Nanobody mutations against a bacterial BrnT family toxin

The target is a bacterial BrnT family toxin: MLINYDPNKSNKNITERGLSFDEVAFFEWKTAIIKQDERFHYPEPRFVAVGFLKGRLHVLCFTPIQNGVRVISFRKANKREVKHYEAIQSSN

The starting nanobody, numbered sequentially rather than by an antibody scheme: EVKLVESGGGLVQPGGSLRLSCAASGFTFSSFAMAWYRQTPGKQRDLVADISNSGSAKYGDSVKGRFTISRDNTKNTVYLQMNSLKPEDTAVYYCTALGIRRTGPIEPYMSWGQGTQVTVSS

Co-folded model of the target and the binder:
């Protein structure tokens, strides 16, 4: 899977969150909750996935590309997002 | 296999209209966002319009008010109605599908069609 991103955004994310966009290569898609993000006008279609990275829930904003993703943002899930994820999984 | 086939391109005079179609197969059409991009020689492909799986449409500034994207999930087809065409709309138009494939490993997926030429000239 290709992981494409603006290097400046990834470097900022490392500085602010200790989290490289390269880590998206280990994102667990099988159990992720994914939806298209329709809240704002974007220059291309945008998706949000909530899923595990090395045992911890994360929020990945991305656009699909040929053979991969373009990463827009990547961070740990907050408490509300974790509770929402857990509620969806328990109702399934 | 994902397949996207564009049709409806051609030569038209300024001020004229064309309707592009993109027939899709090989994926769950109703779960994907669909988009139209265009490309002129020597330039990158530019987003013209996109439509979410729920039918919400967005447009590039240069085509807003003149172009309309729509989809018919019963025919697995996305359309681009192009009105008030200008010479600067001349390009190869590509249909795209963007979503999550679930027919094997769950993965993000994006595919291009072959393109259809639109030429606006007197």
């Amino acid at each position: 899977m290709l992981i494409n991103y603006d290097p400046n955004k990834s470097n900022k994310n490392i500085t602010e969150r200790g989290l490289s966009f390269d880590e998206v290569a280990f994102f667990e898609w099988k159990t992720a909750i994914i939806k298209q993000d329709e809240r704002f006008h974007y220059p291309e279609p945008r998706f949000v996935a909530v899923g595990f990275l090395k045992g911890r829930l994360h929020v990945l904003c991305f656009t699909p590309i040929q053979n991969g993703v373009r990463v827009i943002s990547f961070r740990k899930a907050n408490k509300r997002e974790v509770k929402h994820y857990e509620a969806i999984q328990s109702s399934n | 296999e994902v397949k996207l086939v564009e049709s409806g391109g051609g030569l038209v005079q300024p001020g004229g209209s064309l309707r592009l179609s993109c027939a899709a197969s090989g994926f769950t059409f109703s779960s994907f966002a669909m988009a139209w991009y265009r490309q002129t020689p020597g330039k990158q492909r530019d987003l013209v319009a996109d439509i979410s799986n729920s039918g919400s449409a967005k447009y590039g500034d240069s085509v807003k008010g003149r172009f309309t994207i729509s989809r018919d999930n019963t025919k697995n087809t996305v359309y681009l109605q192009m009105n008030s065409l200008k010479p600067e709309d001349t390009a190869v138009y590509y249909c795209t599908a963007l979503g999550i494939r679930r027919t094997g490993p769950i993965e993000p997926y994006m595919s291009w069609g072959q393109g259809t030429q639109v030429t606006v000239s007197s």

All structures and binding outcomes here come from computed models of the complex, not from measurements.

1. Problem: In the binder's CDR3, I106 rests against target W29 and K30. What does I106V do to the starting design, the first parent? Solution: Predicted affinity is higher, and the variant becomes the parent. V106 touches the same residues, so the contacts do not explain the gain, though the shorter side chain may fit more comfortably.

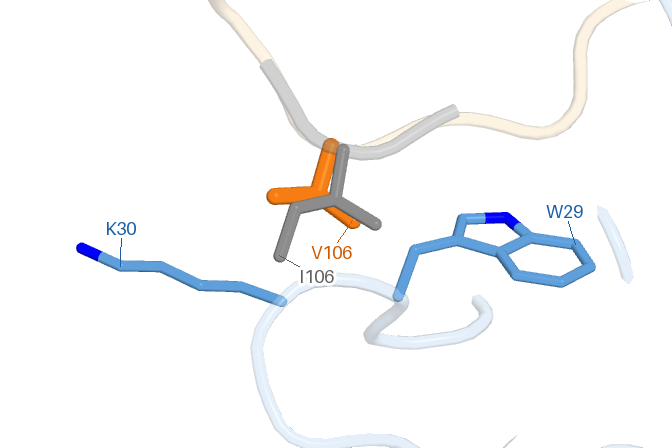
I106V beside target W29 and K30, with the old side chain gray, the new one orange and target residues blue. Only one of the repeated predictions is pictured each time, with dashes for its possible hydrogen bonds; the description keeps to bonds found in a majority of the models.

2. Problem: G99 in CDR3 only grazes target F47 and P64. How does G99T fare? Solution: It is a far poorer predicted binder than the parent. The model cannot place it reliably; threonine may crowd the target or disfavor a backbone shape that glycine allows.

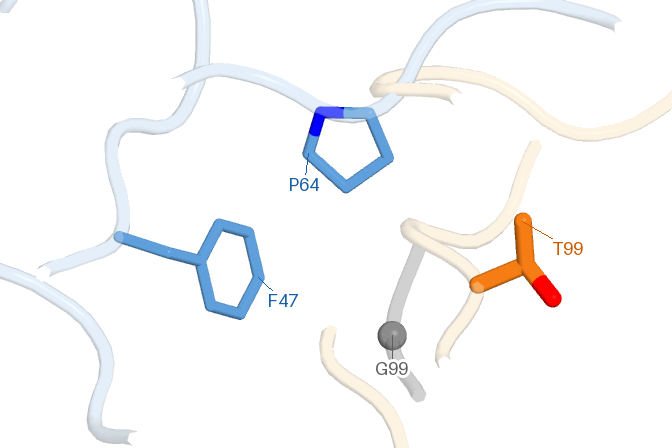
G99T laid onto the parent's pose, near target F47 and P64.

3. Problem: K58 in CDR2 lies against target E38 and H41. What follows from K58Q? Solution: Predicted affinity is much lower. Q58 hydrogen-bonds to target H41 and the Y42 backbone but leaves E38, while binder L47 loses target P43. A positive charge near the acidic E38 may be worth more than the new bonds.

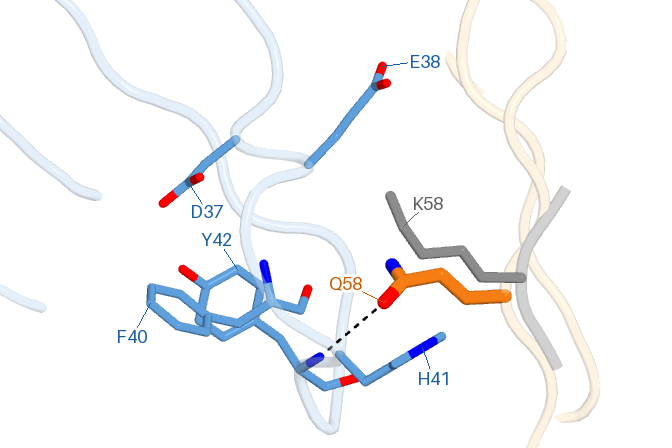
K58Q with target E38, F40, H41 and Y42.

4. Problem: S56 in CDR2 hydrogen-bonds to target E38. Does S56A help or hurt? Solution: The variant is a better predicted binder and becomes the parent. A56 sits against that glutamate without the bond. The hydroxyl may be dispensable because binder S52 and S54 already bond to it.

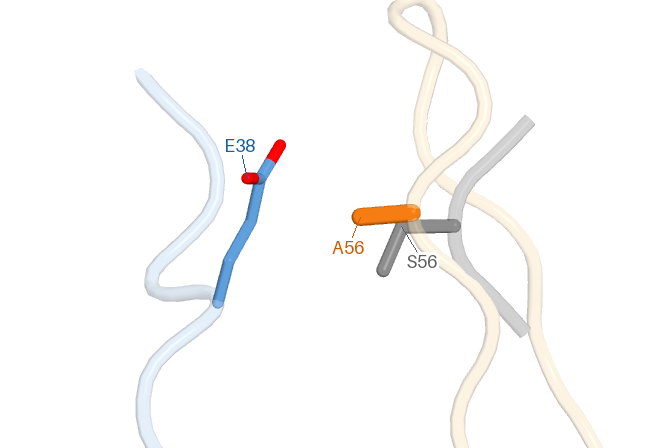
S56A next to target E38.

5. Problem: M110 in CDR3 contacts target P64 and I65. What is the effect of M110R? Solution: By the model, binding is far less likely. R110 finds no lasting partner and the pose shifts, separating binder L47 from target E44 and P45 and breaking the bond from binder D50 to target Q36. A charge probably suits this nonpolar patch poorly.

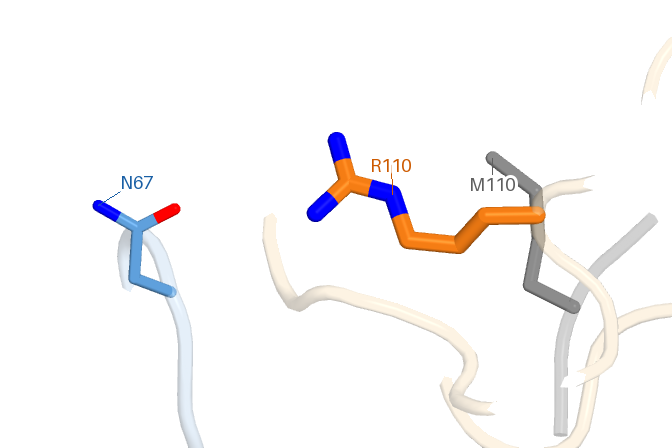
M110R near target N67, with the parent laid onto the new pose.

6. Problem: Y109 in CDR3 makes only glancing contact with target P64. How does Y109Q compare with the parent? Solution: It has much lower predicted affinity. Q109 still brushes that proline, but binder L47 loses target P43 and E44, and binder A56 loses target E38. These distant losses suggest that the ring helps support the binding geometry.

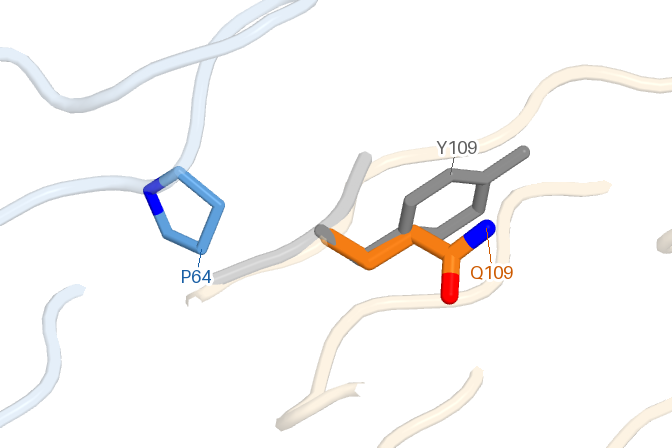
Y109Q beside target P64.

7. Problem: A33 in CDR1 just reaches target Q36 and F47. What does A33T bring? Solution: The model makes this variant more likely to bind, and it becomes the parent. T33 both presses against target Q36 and hydrogen-bonds to it. Threonine plausibly fills a small gap while offering the amide a polar partner.

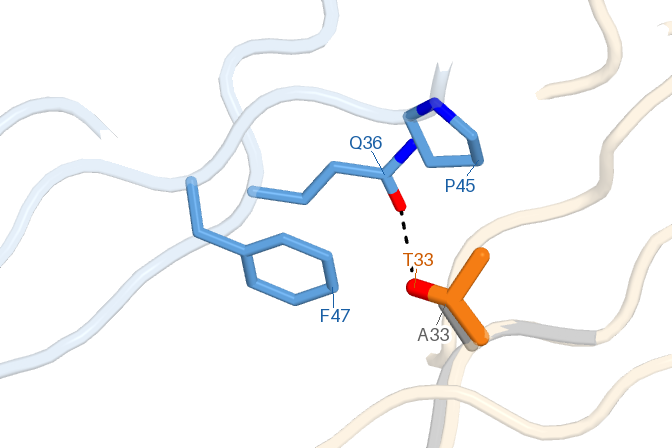
A33T with target Q36, P45 and F47.

8. Problem: D50 in CDR2 hydrogen-bonds to target Q36 and touches P45. What happens with D50T? Solution: Predicted affinity is lower. T50 keeps the proline contact but not the bond, and packing is lost between binder S52 and target E38 and between binder K58 and target F40. The carboxylate may help hold CDR2 in position.

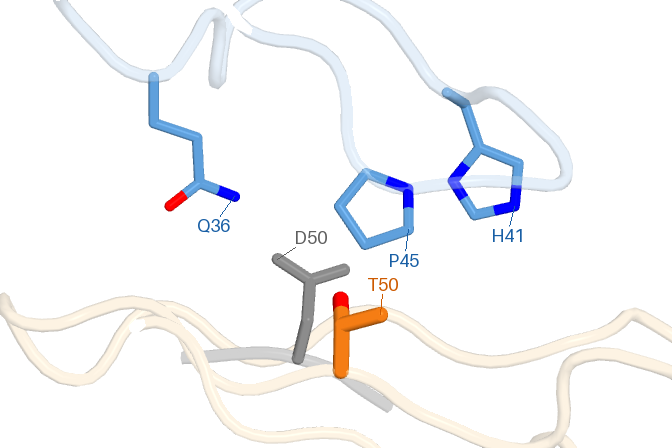
D50T with target Q36, H41 and P45.

9. Problem: P108 in CDR3 nestles among target M1, W29, F62, P64 and V69. How does P108E do? Solution: The variant is far less likely to bind, by the model, and its placement is uncertain. Burying a carboxylate among these nonpolar side chains would probably be costly.

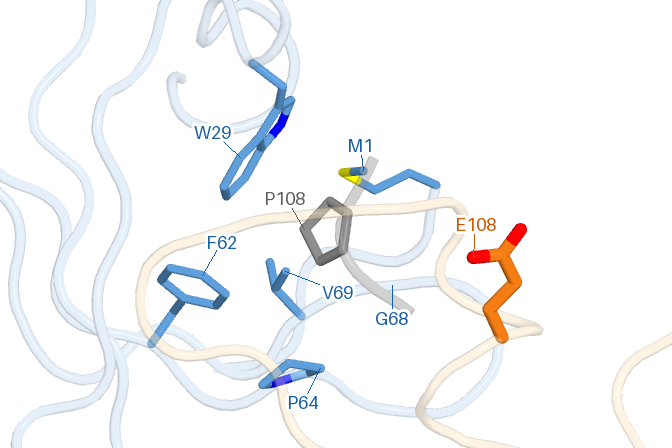
P108E laid onto the parent's pose, among target M1, W29, F62, P64 and V69.

10. Problem: Binder P108 still occupies that hydrophobic pocket on the target. What about the positively charged P108R? Solution: This is a much poorer predicted binder, with no dependable pose. Arginine is long as well as charged, and probably cannot reproduce the compact, nonpolar fit of proline.

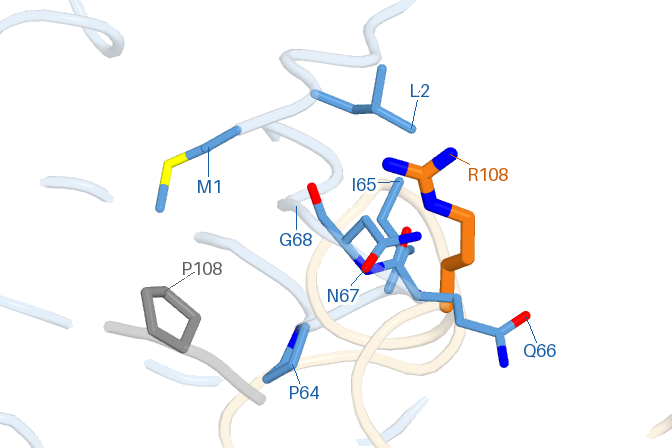
P108R laid onto the parent's pose, near target M1, L2 and P64 through G68.

11. Problem: V106 in CDR3 leans on target W29 and K30. Which way does V106E move the prediction? Solution: Predicted affinity falls sharply. E106 only skims both residues, although binder E107 gains contact with target M1. Nonpolar packing seems to matter more here than a possible charge pair with the target's lysine.

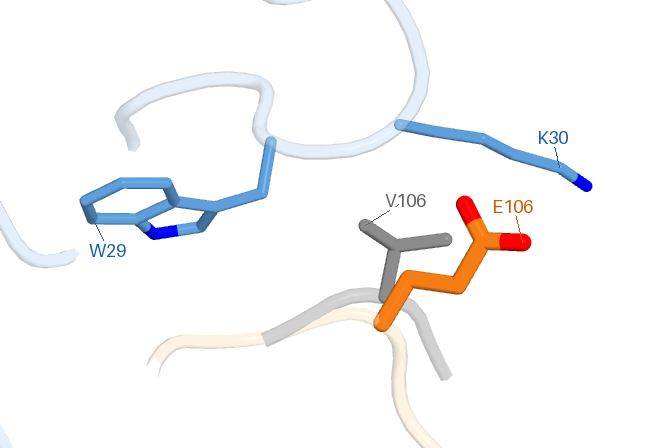
V106E beside target W29 and K30.

12. Problem: I100 in CDR3 sits against target I34. What results from I100N? Solution: Binding becomes much less likely in the model, which settles on no reliable arrangement. Asparagine is similar in size but polar, so it presumably cannot replace the snug contact between two isoleucines.

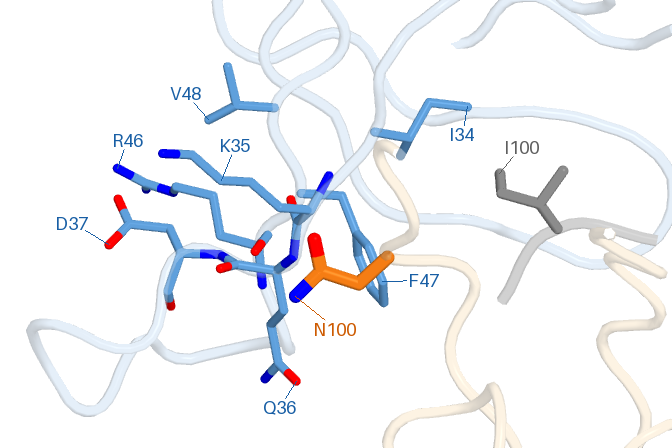
I100N laid onto the parent's pose, near target I34, Q36 and F47.

13. Problem: With binder I100 again touching target I34, how does the aromatic I100F perform? Solution: It is a far poorer predicted binder. F100 keeps target I34 and also reaches W29 and F62, so the contacts alone do not explain the drop. The ring may intrude on the pocket that binder P108 uses.

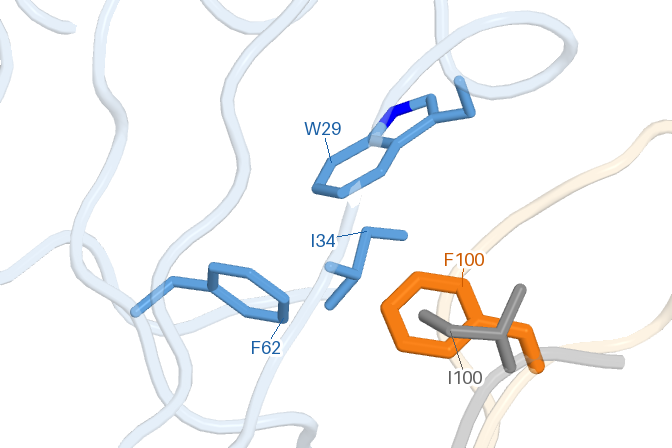
I100F with target W29, I34 and F62.

14. Problem: A35, at the end of the binder's CDR1, has no consistent contact with the target. What does A35L change? Solution: Predicted affinity is far lower. L35 reaches target P45, but framework L47 loses target H41, E44 and P45. The added bulk appears to displace a more useful neighbor.

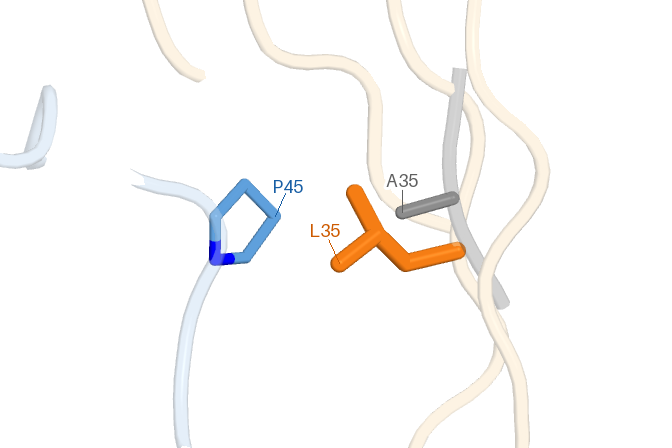
A35L next to target P45.

15. Problem: Binder P108 touches target M1, W29, F62, P64 and V69. What is the outcome of P108W? Solution: The model rates it much less likely to bind. W108 trades target M1 for I34 and F47, and binder Y37 gains a hydrogen bond to target E44. However, binder K58, V106 and M110 lose target H41, W29 and Q66, respectively. The large ring may unseat its surroundings, or the loop may need proline's rigidity.

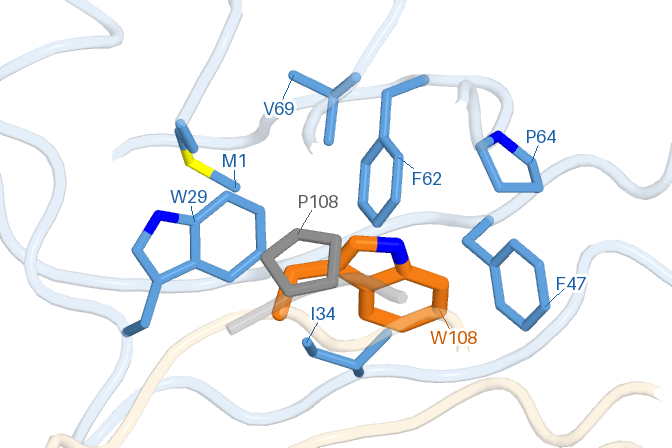
P108W among target M1, W29, I34, F47, F62, P64 and V69.

16. Problem: M110 in CDR3 now lies along target P64, I65 and Q66. How does M110L turn out? Solution: The variant is a poorer predicted binder. L110 holds target P64 and I65 but not Q66, while binder T33 picks up target F47. Methionine's longer, flexible, uncharged chain may follow this surface better than branched leucine.

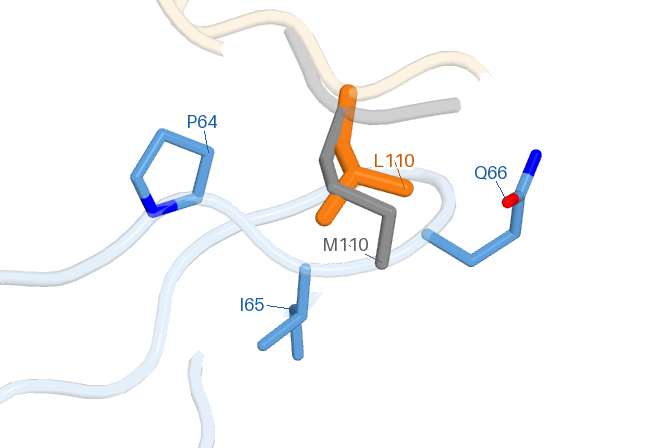
M110L alongside target P64, I65 and Q66.

17. Problem: I100E puts an acid where the binder's isoleucine meets target I34. What is expected? Solution: Predicted affinity is much lower, and no trustworthy pose emerges. Together with rounds 12 and 13, this suggests that the position needs a medium-sized aliphatic side chain.

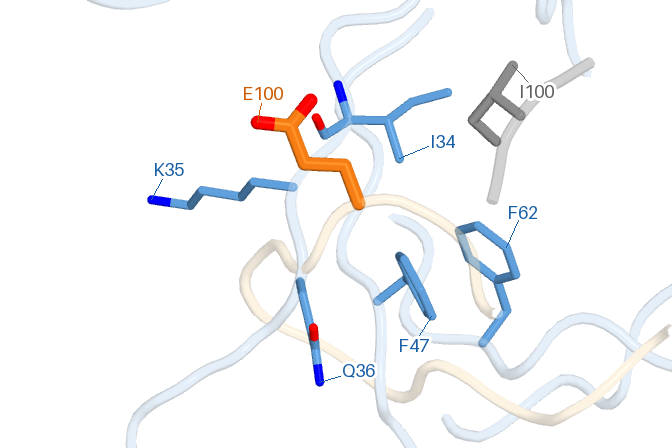
I100E laid onto the parent's pose, near target I34, F47 and F62.

18. Problem: Binder D50 bonds to target Q36 and rests on P45. Where does D50S leave the design? Solution: It is less likely to bind, by the model. S50 keeps target P45 but bonds to the P43 backbone instead of Q36. Binder K58 gains a bond to the target F40 backbone and binder I100 reaches target F62, yet binder T33 loses its packing with target Q36, and binder L47 loses target H41 and P45. As in round 8, the aspartate's bond seems hard to replace.

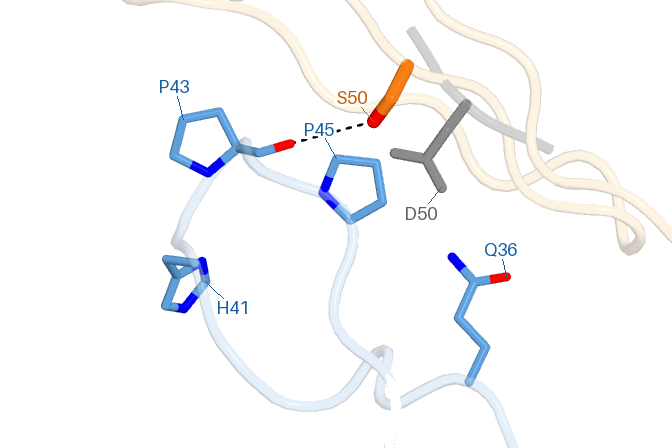
D50S with target Q36, H41, P43 and P45.

19. Problem: P108D replaces the binder proline that meets target M1, W29, F62, P64 and V69 with a short acid. How does it fare? Solution: The result is a far poorer predicted binder that cannot be docked with confidence. As with the other replacements here, losing a compact, rigid, nonpolar ring is the likely cause.

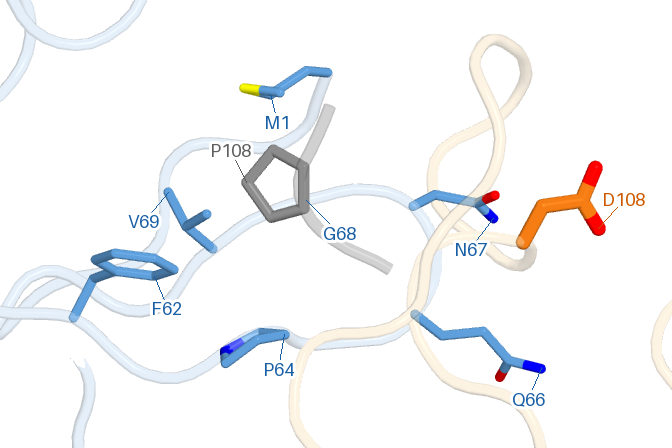
P108D laid onto the parent's pose, near target M1, F62, P64 and V69.

The best design of the series is the parent from round 7, A33T+S56A+I106V. It is a far better predicted binder than the start, and its interface is modelled with confidence.

Its sequence: EVKLVESGGGLVQPGGSLRLSCAASGFTFSSFTMAWYRQTPGKQRDLVADISNSGAAKYGDSVKGRFTISRDNTKNTVYLQMNSLKPEDTAVYYCTALGIRRTGPVEPYMSWGQGTQVTVSS

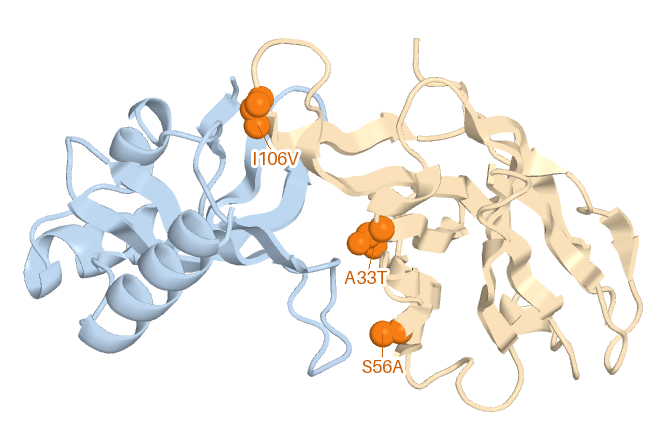
The whole final complex, with the target pale blue, the binder pale orange and side chains that differ from the start as orange spheres.

Against this target, the predictions favor a CDR3 that covers the hydrophobic surface with nonpolar side chains of closely matched size. Binder P108 fills the pocket of target M1, W29, F62, P64 and V69. Around it, binder L98 meets target P45, F47 and P64, binder I100 meets target I34, binder V106 meets target W29 and K30, and binder M110 spans target P64 to Q66.

On the more polar side, they favor hydrogen bonds from binder T33 and D50 to target Q36, and from binder S52 and S54 to target E38, with a small alanine at binder position 56 and a lysine at 58 alongside. Framework L47 lies along the target loop from H41 to P45, and the backbone of binder Y59 bonds to target H41.

The predictions argue against charge at binder positions 100, 106, 108 and 110, a polar amide at 100, and extra bulk at 35, 99, 100 and 108. They also favor keeping binder D50, K58, Y109 and M110. Added contacts do not by themselves raise predicted affinity, and residues that scarcely meet the target can still matter.